The DUF4375 domain-containing protein from Bacillota poses a mixed chemical problem: along its largely helical site, acidic side chains lie among aromatic rings and aliphatic groups. A binder has to cover nonpolar surface without stranding the charges beside it.

The target sequence is: MAVRNEPLAKEVIMKIILENEMERQAWPILLSAHYKWEKNHGSSIQGQMEWYFFDLFKEETDQMIAKEVETRLMENYGPQGVDVIGVTEDQYVQKGLNNYEEEGLSKEDLEQLKVELAEEYQSIIEDYEADKEFKKSDVRDELTSLYYRLFNAPENLTVEYKGEIIQQGK

The starting minibinder, with two helices and a C-terminal loop, is: SAERRLQKVREIFAELKREVLELLEAGSISEAEYRRIRRLLDEANAAWEREFEEREAKRRAHERRREERWEANGGQRLRFR

Modelled complex:
């Protein structure tokens, strides 16, 4: 609550800085939805909390999720972590077995390697799928936060993105 | 972070409740309208916080399982890598 703890002029309080490309793309859509909802329901804001409203940004959400989750796979597992994307367990295991083809491993060691590769794949896939769901929820929280800032007459807000004013408050 | 997101949403609900009270005090809405809107805000706030806590509990459980797998492997992914 750093900046908002100060007694600031109303114009300063009515300024929003959009933090990323998803918020920049969402702003005009949220603004339009706000006026449509206001026209139909007066000044009430509670009807705009429905989860399906935020699905309008599904494509942008999917792009953000993919980028972030791939980064986490790289950080947690190295370059091999992203190798699970788009491949089956059998494909991943076979690729791994091929890397040891000329090592002359015993039948017992090959079976152990196969087990370990399958377990590695499942561990990485579990993390990948969980991180996607967690990131999806994080994005929805961020959009919810931005939407609630529309409560007070959004035409009075000055909105900036990357230093450019995209809406000047009245 | 989870703490930042929780605080942001809590602050938003508190702001909305203040603004609805201001509308009542200004005569812009009736006391019946105020009670209805306030009830809806309280219910939405409580529902969101329950859902948030459930998601964060699932995230922590997932992180514990990942850490347990890492430790069981002695900090290694594959013996043959």
């Amino acid at each position: 609550m750093a900046v908002r703890n100060e007694p600031l002029a109303k114009e300063v309080i009515m300024k929003i800085i959009l933090e990323n490309e998803m918020e920049r793309q969402a702003w005009p859509i949220l603004l339009s939805a706000h006026y449509k909802w206001e026209k139909n329901h007066g000044s009430s804001i509670q009807g705009q909390m429905e989860w399906y409203f935020f699905d309008l940004f599904k494509e942008e959400t999917d792009q953000m999720i993919a980028k972030e989750v791939e980064t986490r796979l790289m950080e947690n597992y190295g370059p091999q972590g992203v190798d699970v994307i788009g491949v089956t367990e059998d494909q991943y295991v076979q690729k791994g077995l091929n890397n040891y083809e000329e090592e002359g491993l015993s039948k017992e060691d090959l079976e152990q390697l196969k087990v370990e590769l399958a377990e590695e794949y499942q561990s990485i896939i579990e993390d990948y799928e969980a991180d996607k769901e967690f990131k999806k929820s994080d994005v929805r929280d961020e959009l919810t936060s931005l939407y609630y800032r529309l409560f007070n007459a959004p035409e009075n807000l000055t909105v900036e993105y990357k230093g450019e004013i995209i809406q000047q408050g009245k | 972070s989870a703490e930042r997101r929780l605080q942001k949403v809590r602050e938003i609900f508190a702001e909305l409740k203040r603004e609805v009270l201001e509308l009542l005090e200004a005569g812009s809405i009736s006391e019946a309208e105020y009670r209805r809107i306030r009830r809806l805000l309280d219910e939405a706030n409580a529902a969101w916080e329950r859902e948030f806590e459930e998601r964060e509990a699932k995230r922590r459980a997932h992180e514990r399982r990942r850490e347990e797998r890492w430790e069981a492997n002695g900090g290694q992914r594959l013996r043959f890598r």

All structures and binding effects described here come from computation, and none has been measured in an experiment. Each mutant is built from the best design so far and compared with it, and edits are always in the binder.

Problem: What do Arg59→Asn and His62→Tyr, both in helix 2, do to the starting design?

Solution: They are predicted to destabilize the complex. Originally, Arg59 lies against target Phe134 and forms a salt bridge with target Asp138, while His62 hydrogen-bonds to target Asp127. The mutant cannot be placed reliably, but a short, neutral asparagine cannot reproduce that salt bridge.

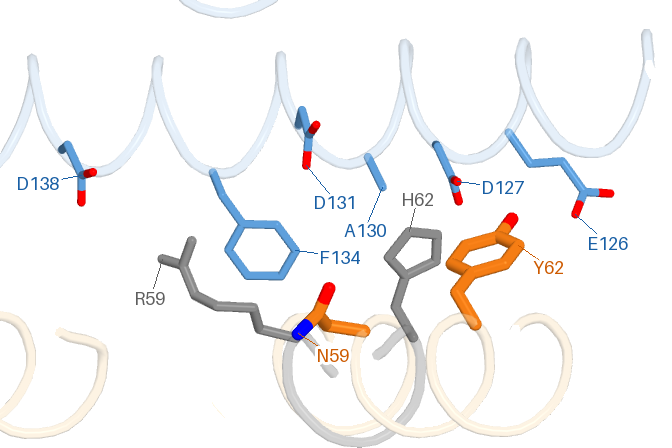
Arg59→Asn and His62→Tyr near target Asp127, Phe134 and Asp138, with old side chains gray, new ones orange and target residues blue. Each close-up shows one of several predicted models, with close polar atoms joined by dashes; the text follows the consensus of the predictions, so the two can differ.

Problem: What if Arg59→Asn comes with His62→Asn?

Solution: This is also a predicted loss, with an uncertain binding geometry. Asparagine can hydrogen-bond, but lacks the ring that His62 rests against target Glu126, Ala130 and Phe134. The shared Arg59 edit could equally explain both results.

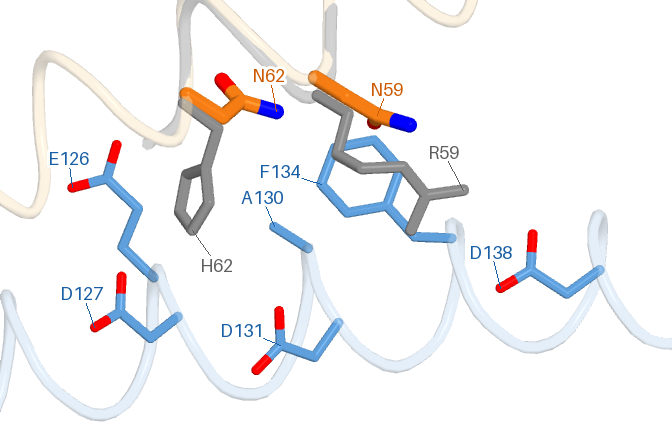
Arg59→Asn and His62→Asn, overlaid on the earlier pose near target Glu126, Ala130 and Phe134.

Problem: How do Phe52→Gly in helix 2 and Arg79→Met in the loop fare?

Solution: Predicted stability falls, and no dependable pose emerges. Phe52 only grazes target Asp141, as Arg79 does target Gln112 and Glu116, so contacts explain little. Glycine's flexibility may weaken the helix.

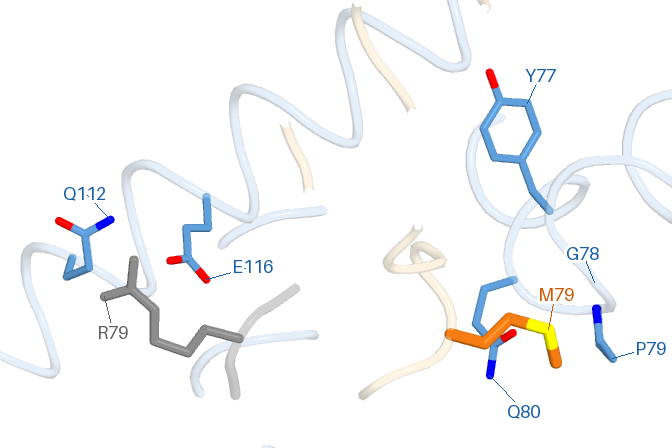
Arg79→Met, overlaid on the earlier pose near target Gln80, Gln112 and Glu116.

Problem: What follows from Arg4→Tyr in helix 1 and Arg66→Tyr in helix 2?

Solution: A predicted loss follows. Arg4 hardly reaches target Glu142, while Arg66 lies against target Asp127, close to the like charge of target Arg72. The new contacts are unresolved, but removing positive charge near an acidic surface may outweigh any relief from repulsion.

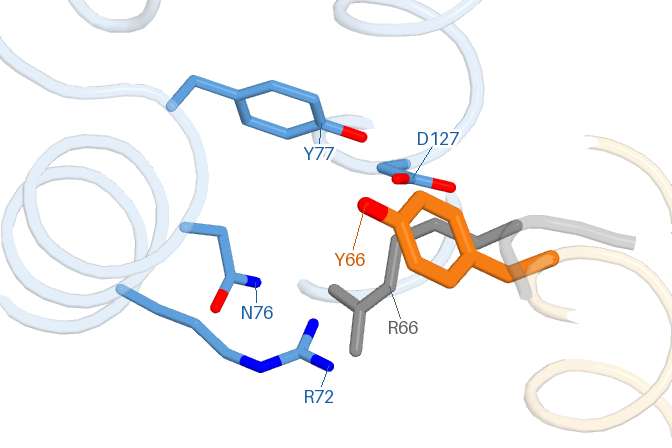
Arg66→Tyr beside target Arg72 and Asp127.

Problem: What is the effect of Ala44→Glu and Arg59→Leu in helix 2?

Solution: The pair is predicted to destabilize the complex, leaving its arrangement unclear. Ala44 has no lasting contact to lose. Leucine could in principle cover target Phe134, but cannot replace arginine's charge pairing with target Asp138.

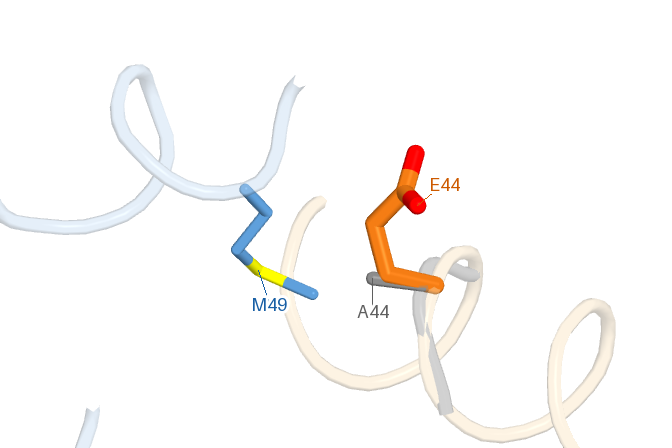
Ala44→Glu, overlaid on the earlier pose near target Met49.

Problem: How does Arg59→Asn fare with Glu63→Trp, a helical turn away?

Solution: The outcome is a predicted loss. Replacing Glu63 removes a negative charge near target Asp131, but Arg59's salt bridge goes too. With no trustworthy pose, Arg59's importance remains an inference from the losses that accompany each of its replacements.

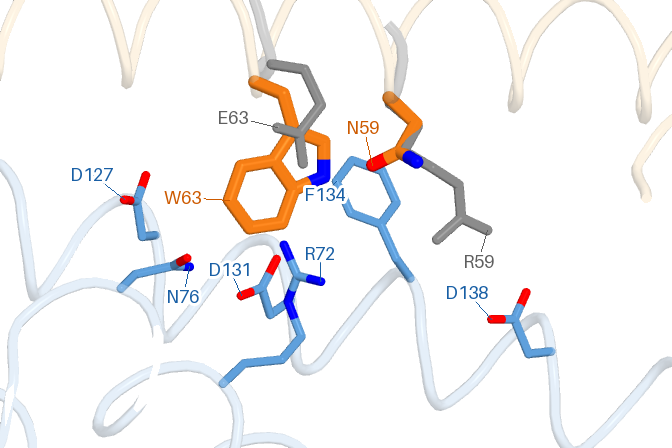
Arg59→Asn and Glu63→Trp, overlaid on the earlier pose near target Asp131, Phe134 and Asp138.

Problem: What do Phe13→Arg in helix 1 and Arg69→Ser in helix 2 do?

Solution: They are predicted to destabilize binding. Phe13 originally rests on target Tyr148, and Arg69 bridges target Glu126 and Asp127. The mutant's placement is uncertain, but either exchanging a ring for a charge or removing those salt bridges could be costly.

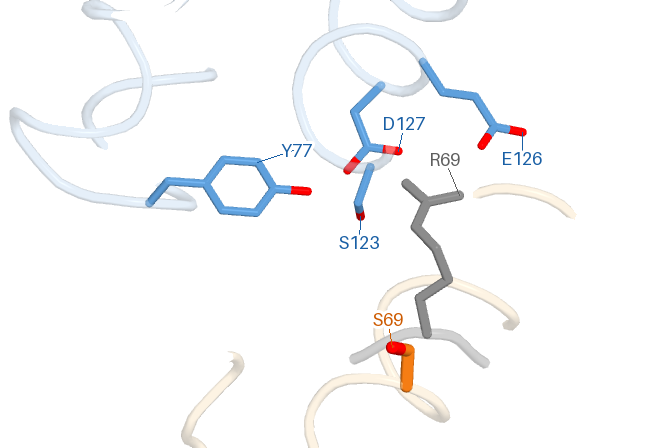
Arg69→Ser beside target Ser123, Glu126 and Asp127.

Problem: What about Lys58→Tyr and Arg66→Gly in helix 2?

Solution: These give a predicted loss, without a reliable structure. Lys58 merely brushes target Phe134. Glycine has no side chain to take Arg66's place against target Asp127, and it may also loosen the helix.

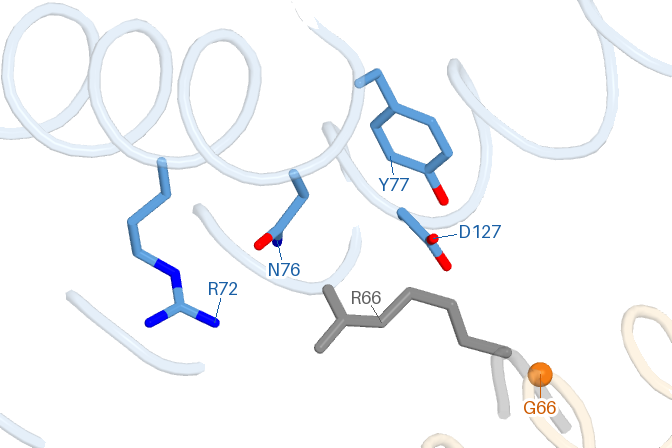
Arg66→Gly beside target Arg72 and Asp127.

Problem: What happens with Leu40→His in helix 2 and Arg77→Pro in the loop?

Solution: The predicted gain is large, and both edits are carried forward. Leu40 has no consistent partner, whereas His40 meets target Ile45. Pro77 settles against target Tyr77, which the arginine only skims. Binder Trp70 gains packing on target Asn76 and Tyr77, and binder Leu78 on target Gln80, though binder Arg5 loses its packing on target Asp138. Proline may suit the aromatic surface and restrain the loop, but neither edit is tested alone.

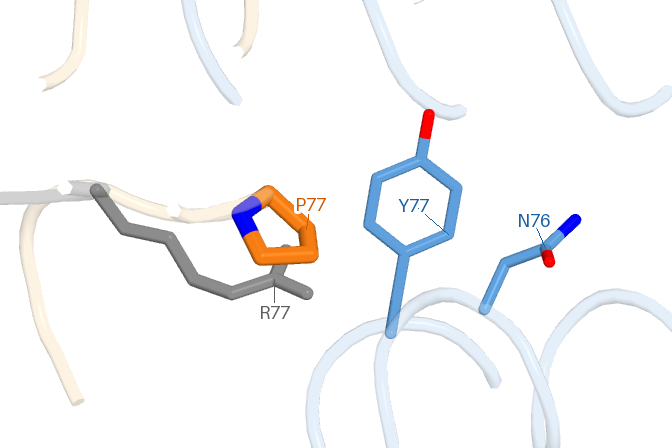
Arg77→Pro near target Asn76 and Tyr77, with the old binder overlaid on the new pose.

Problem: How does this design respond to the loop edits Arg79→Gly and Phe80→Glu?

Solution: It shows a predicted loss. Gly79 keeps a backbone hydrogen bond to target Glu120 but gives up the salt bridge with target Glu116. Glu80 abandons phenylalanine's seat on target Leu113, Glu116 and Leu117, and the binder shifts. A more negative loop probably suits this acidic neighborhood poorly.

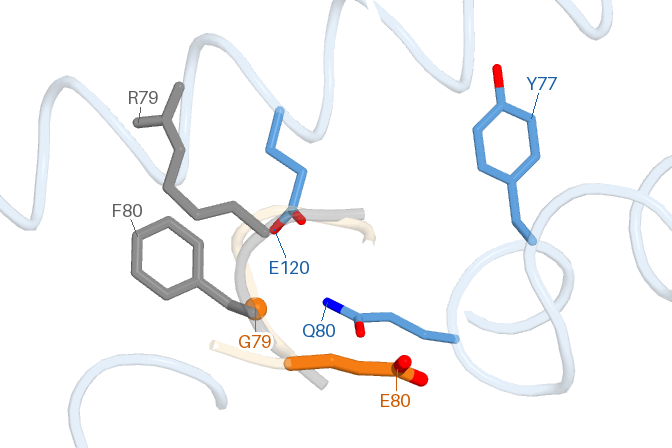
Arg79→Gly and Phe80→Glu near target Tyr77, Gln80 and Glu120, with the old binder superimposed.

Problem: What comes of Lys58→Gly in helix 2 and Arg81→Thr at the C-terminus?

Solution: They are predicted to destabilize the complex greatly. Position 58 stays at the fringe of target Phe134, while Thr81 loses arginine's hydrogen bond to the backbone of target Tyr77. The pose moves, and binder Leu78 leaves target Gln80 and Ile124. A more flexible helix and a looser tail may both contribute.

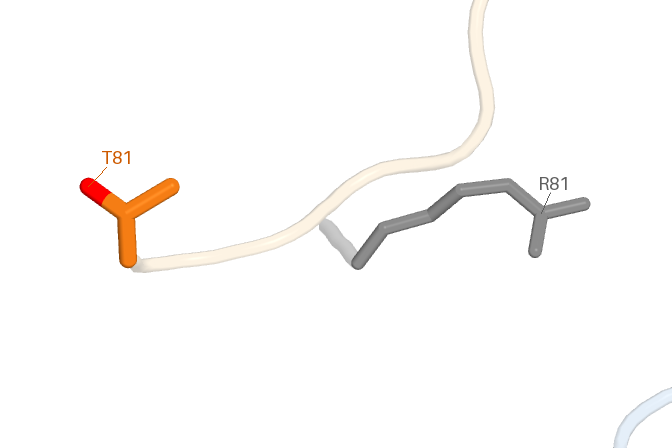
Arg81→Thr, with the old binder superimposed and no target residue near enough to draw.

Problem: What do Phe13→Tyr and Leu23→Glu do in helix 1?

Solution: They bring a large predicted loss. Tyr13 fails to keep phenylalanine's contact with target Tyr148, and Glu23 finds no steady partner where leucine grazes target Lys10 and Asn152. As the binder shifts, its Glu15 and Glu19 lose salt bridges to target Arg149. Added polarity may be unwelcome at either position.

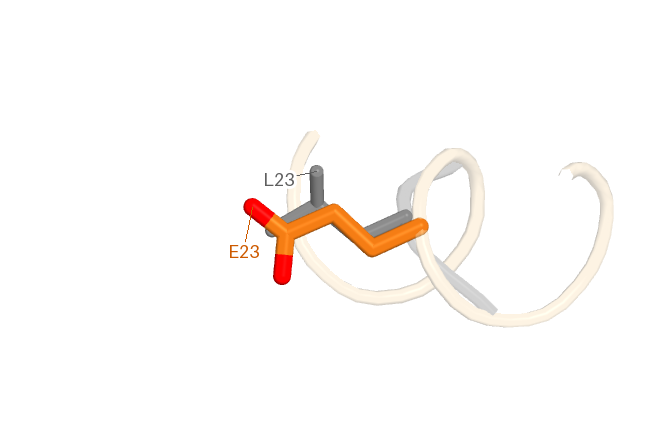
Leu23→Glu, with the old binder superimposed and no target residue in drawing range.

Problem: How do Leu16→Ala in helix 1 and Ile37→Lys in helix 2 fare?

Solution: They are predicted to stabilize the complex greatly, and both join the best design so far. Ile37 scarcely reaches target Phe151, whereas Lys37 lies along target Trp37 and Phe151 and pairs with target Glu38. Lysine's hydrocarbon stem and charged tip seem well matched to rings beside an acid. Ala16 trades leucine's packing on target Tyr148 and Arg149 for a backbone hydrogen bond to target Asn152, and binder Ile12 takes up that packing. Salt bridges to target Asp141 and Arg149 are lost elsewhere, and the edits' separate shares are unknown.

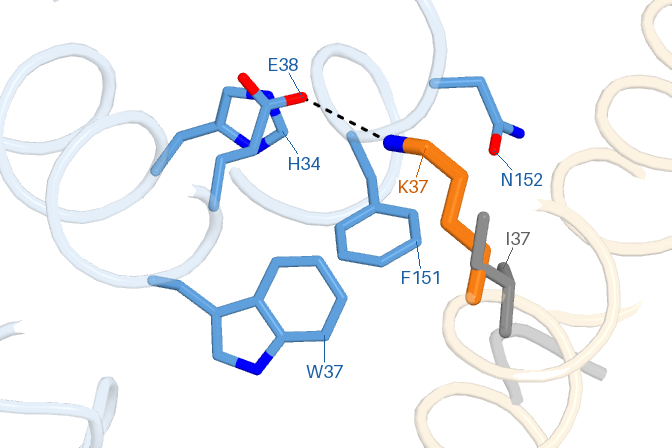
Ile37→Lys beside target Trp37, Glu38 and Phe151.

Problem: What results from Lys37→Leu in helix 2 and Phe80→His in the loop?

Solution: A large predicted loss results, and the pose shifts. Leu37 keeps neither lysine's salt bridge nor its aromatic contacts. His80 loses target Tyr100 but still covers target Leu113, Glu116 and Leu117. The contacts thus suggest that position 37 matters more, and that hydrophobicity alone is insufficient there.

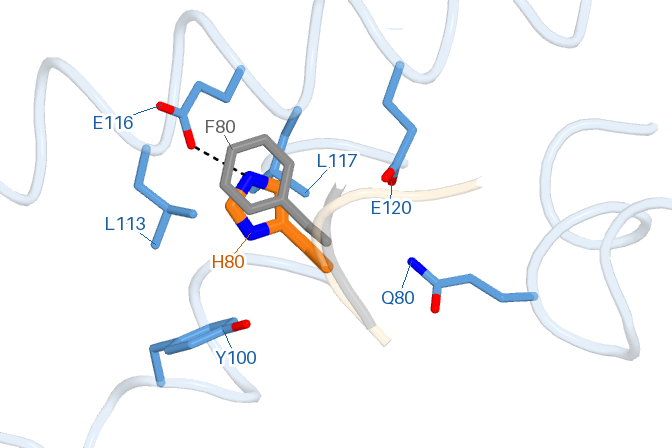
Phe80→His among target Tyr100, Leu113, Glu116 and Leu117.

Problem: What is the effect of Ile12→Ala in helix 1 and Phe80→Arg in the loop?

Solution: Predicted stability is essentially unchanged, and the edits are not kept. Ala12 retains target Ser145 but loses target Tyr148 and Arg149, while Arg80 makes no lasting contact. New interactions, including a salt bridge from binder Arg4 to target Glu142, may compensate. Phe80's packing therefore appears dispensable in some settings.

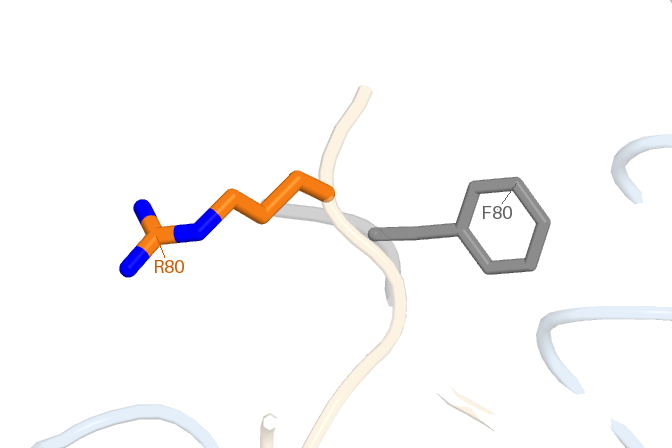
Phe80→Arg, with the old binder superimposed and no target residue near enough to draw.

Problem: What about His40→Trp in helix 2 and Pro77→Ile in the loop?

Solution: This pair is predicted to destabilize the complex sharply. In the best design so far, His40 nestles among target Trp37, Ile45, Tyr148 and Phe151 and hydrogen-bonds to the tyrosine. Trp40 loses that bond and the contact with target Trp37, from which binder Arg36 also parts. Ile77 keeps target Tyr77 but loses target Asn76. An oversized ring, a freer loop or both may be responsible.

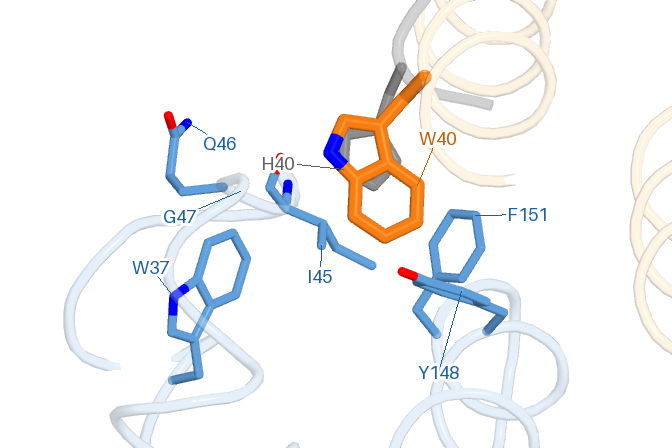
His40→Trp among target Trp37, Ile45, Tyr148 and Phe151.

Problem: What do Lys58→Leu in helix 2 and Arg81→Leu at the C-terminus do?

Solution: They are predicted to be roughly neutral and are not carried forward. Both positions are peripheral here: residue 58 brushes target Phe134 either way, and residue 81 swaps faint contact with target Gln80 and Asn99 for faint contact with target Tyr100. Unlike glycine, leucine also favors a helix, which may explain its tolerance at 58.

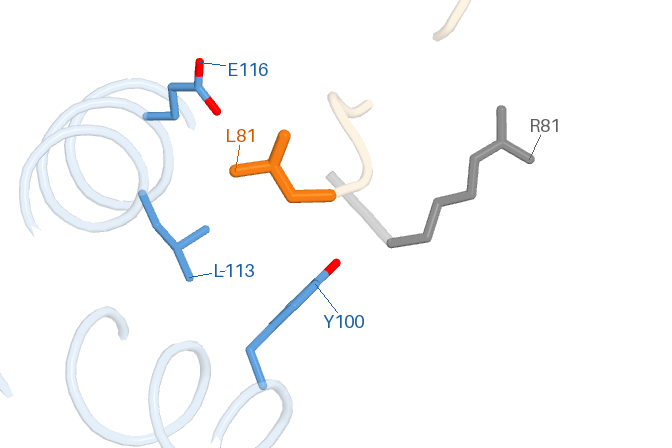
Arg81→Leu near target Tyr100, Leu113 and Glu116, with the old binder superimposed.

Problem: How do Phe13→Asn in helix 1 and Phe80→Ala in the loop fare?

Solution: They produce a predicted loss. Asn13 still touches target Tyr148, but Ala80 gives up the packing on target Tyr100, Leu113, Glu116 and Leu117. Binder Arg36 also loses hydrogen bonds to the backbone of target Trp37 and Glu38. Since the Arg80 mutant sheds the same loop packing without a net predicted cost, that change alone is an incomplete explanation.

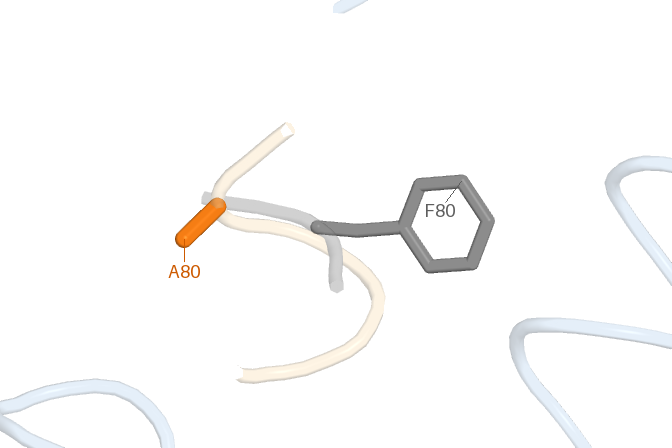
Phe80→Ala, with the old binder superimposed and no target residue in drawing range.

The best design overall carries Leu16→Ala, Ile37→Lys, Leu40→His and Arg77→Pro, with a confidently modelled interface and a large predicted gain over the start: SAERRLQKVREIFAEAKREVLELLEAGSISEAEYRRKRRHLDEANAAWEREFEEREAKRRAHERRREERWEANGGQPLRFR

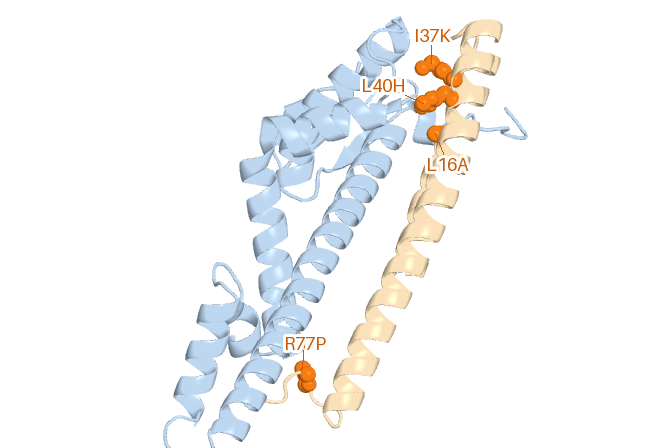
The whole final complex, with the target pale blue, the binder pale orange and the side chains that differ from the start as orange spheres.

The predictions favor a binder that combines packing with polar partners. At the target's aromatic patch of Trp37, Tyr148 and Phe151, they favor a long, positive side chain at binder position 37 and a compact hydrogen-bonding ring at 40, supported by Arg36, Phe13 and a small residue at 16. Along helix 2, binder Trp48, Arg55, Arg59, His62, Arg66 and Arg69 offer hydrogen bonds or positive charge to the target's acids from Glu126 to Asp141. Binder Trp70, Pro77 and Leu78 cover target Tyr77, and binder Arg79 pairs with target Glu116. Phe80 adds packing in the loop but appears less strictly required, and binder positions 58 and 81 accept leucine.

The predictions disfavor removing the arginines that face the acidic stretch, putting glycine in helix 2, making the loop acidic, making position 13 more polar, or placing leucine at 37 or tryptophan at 40. Because every mutant pairs its edits, each of these single-position preferences remains an inference.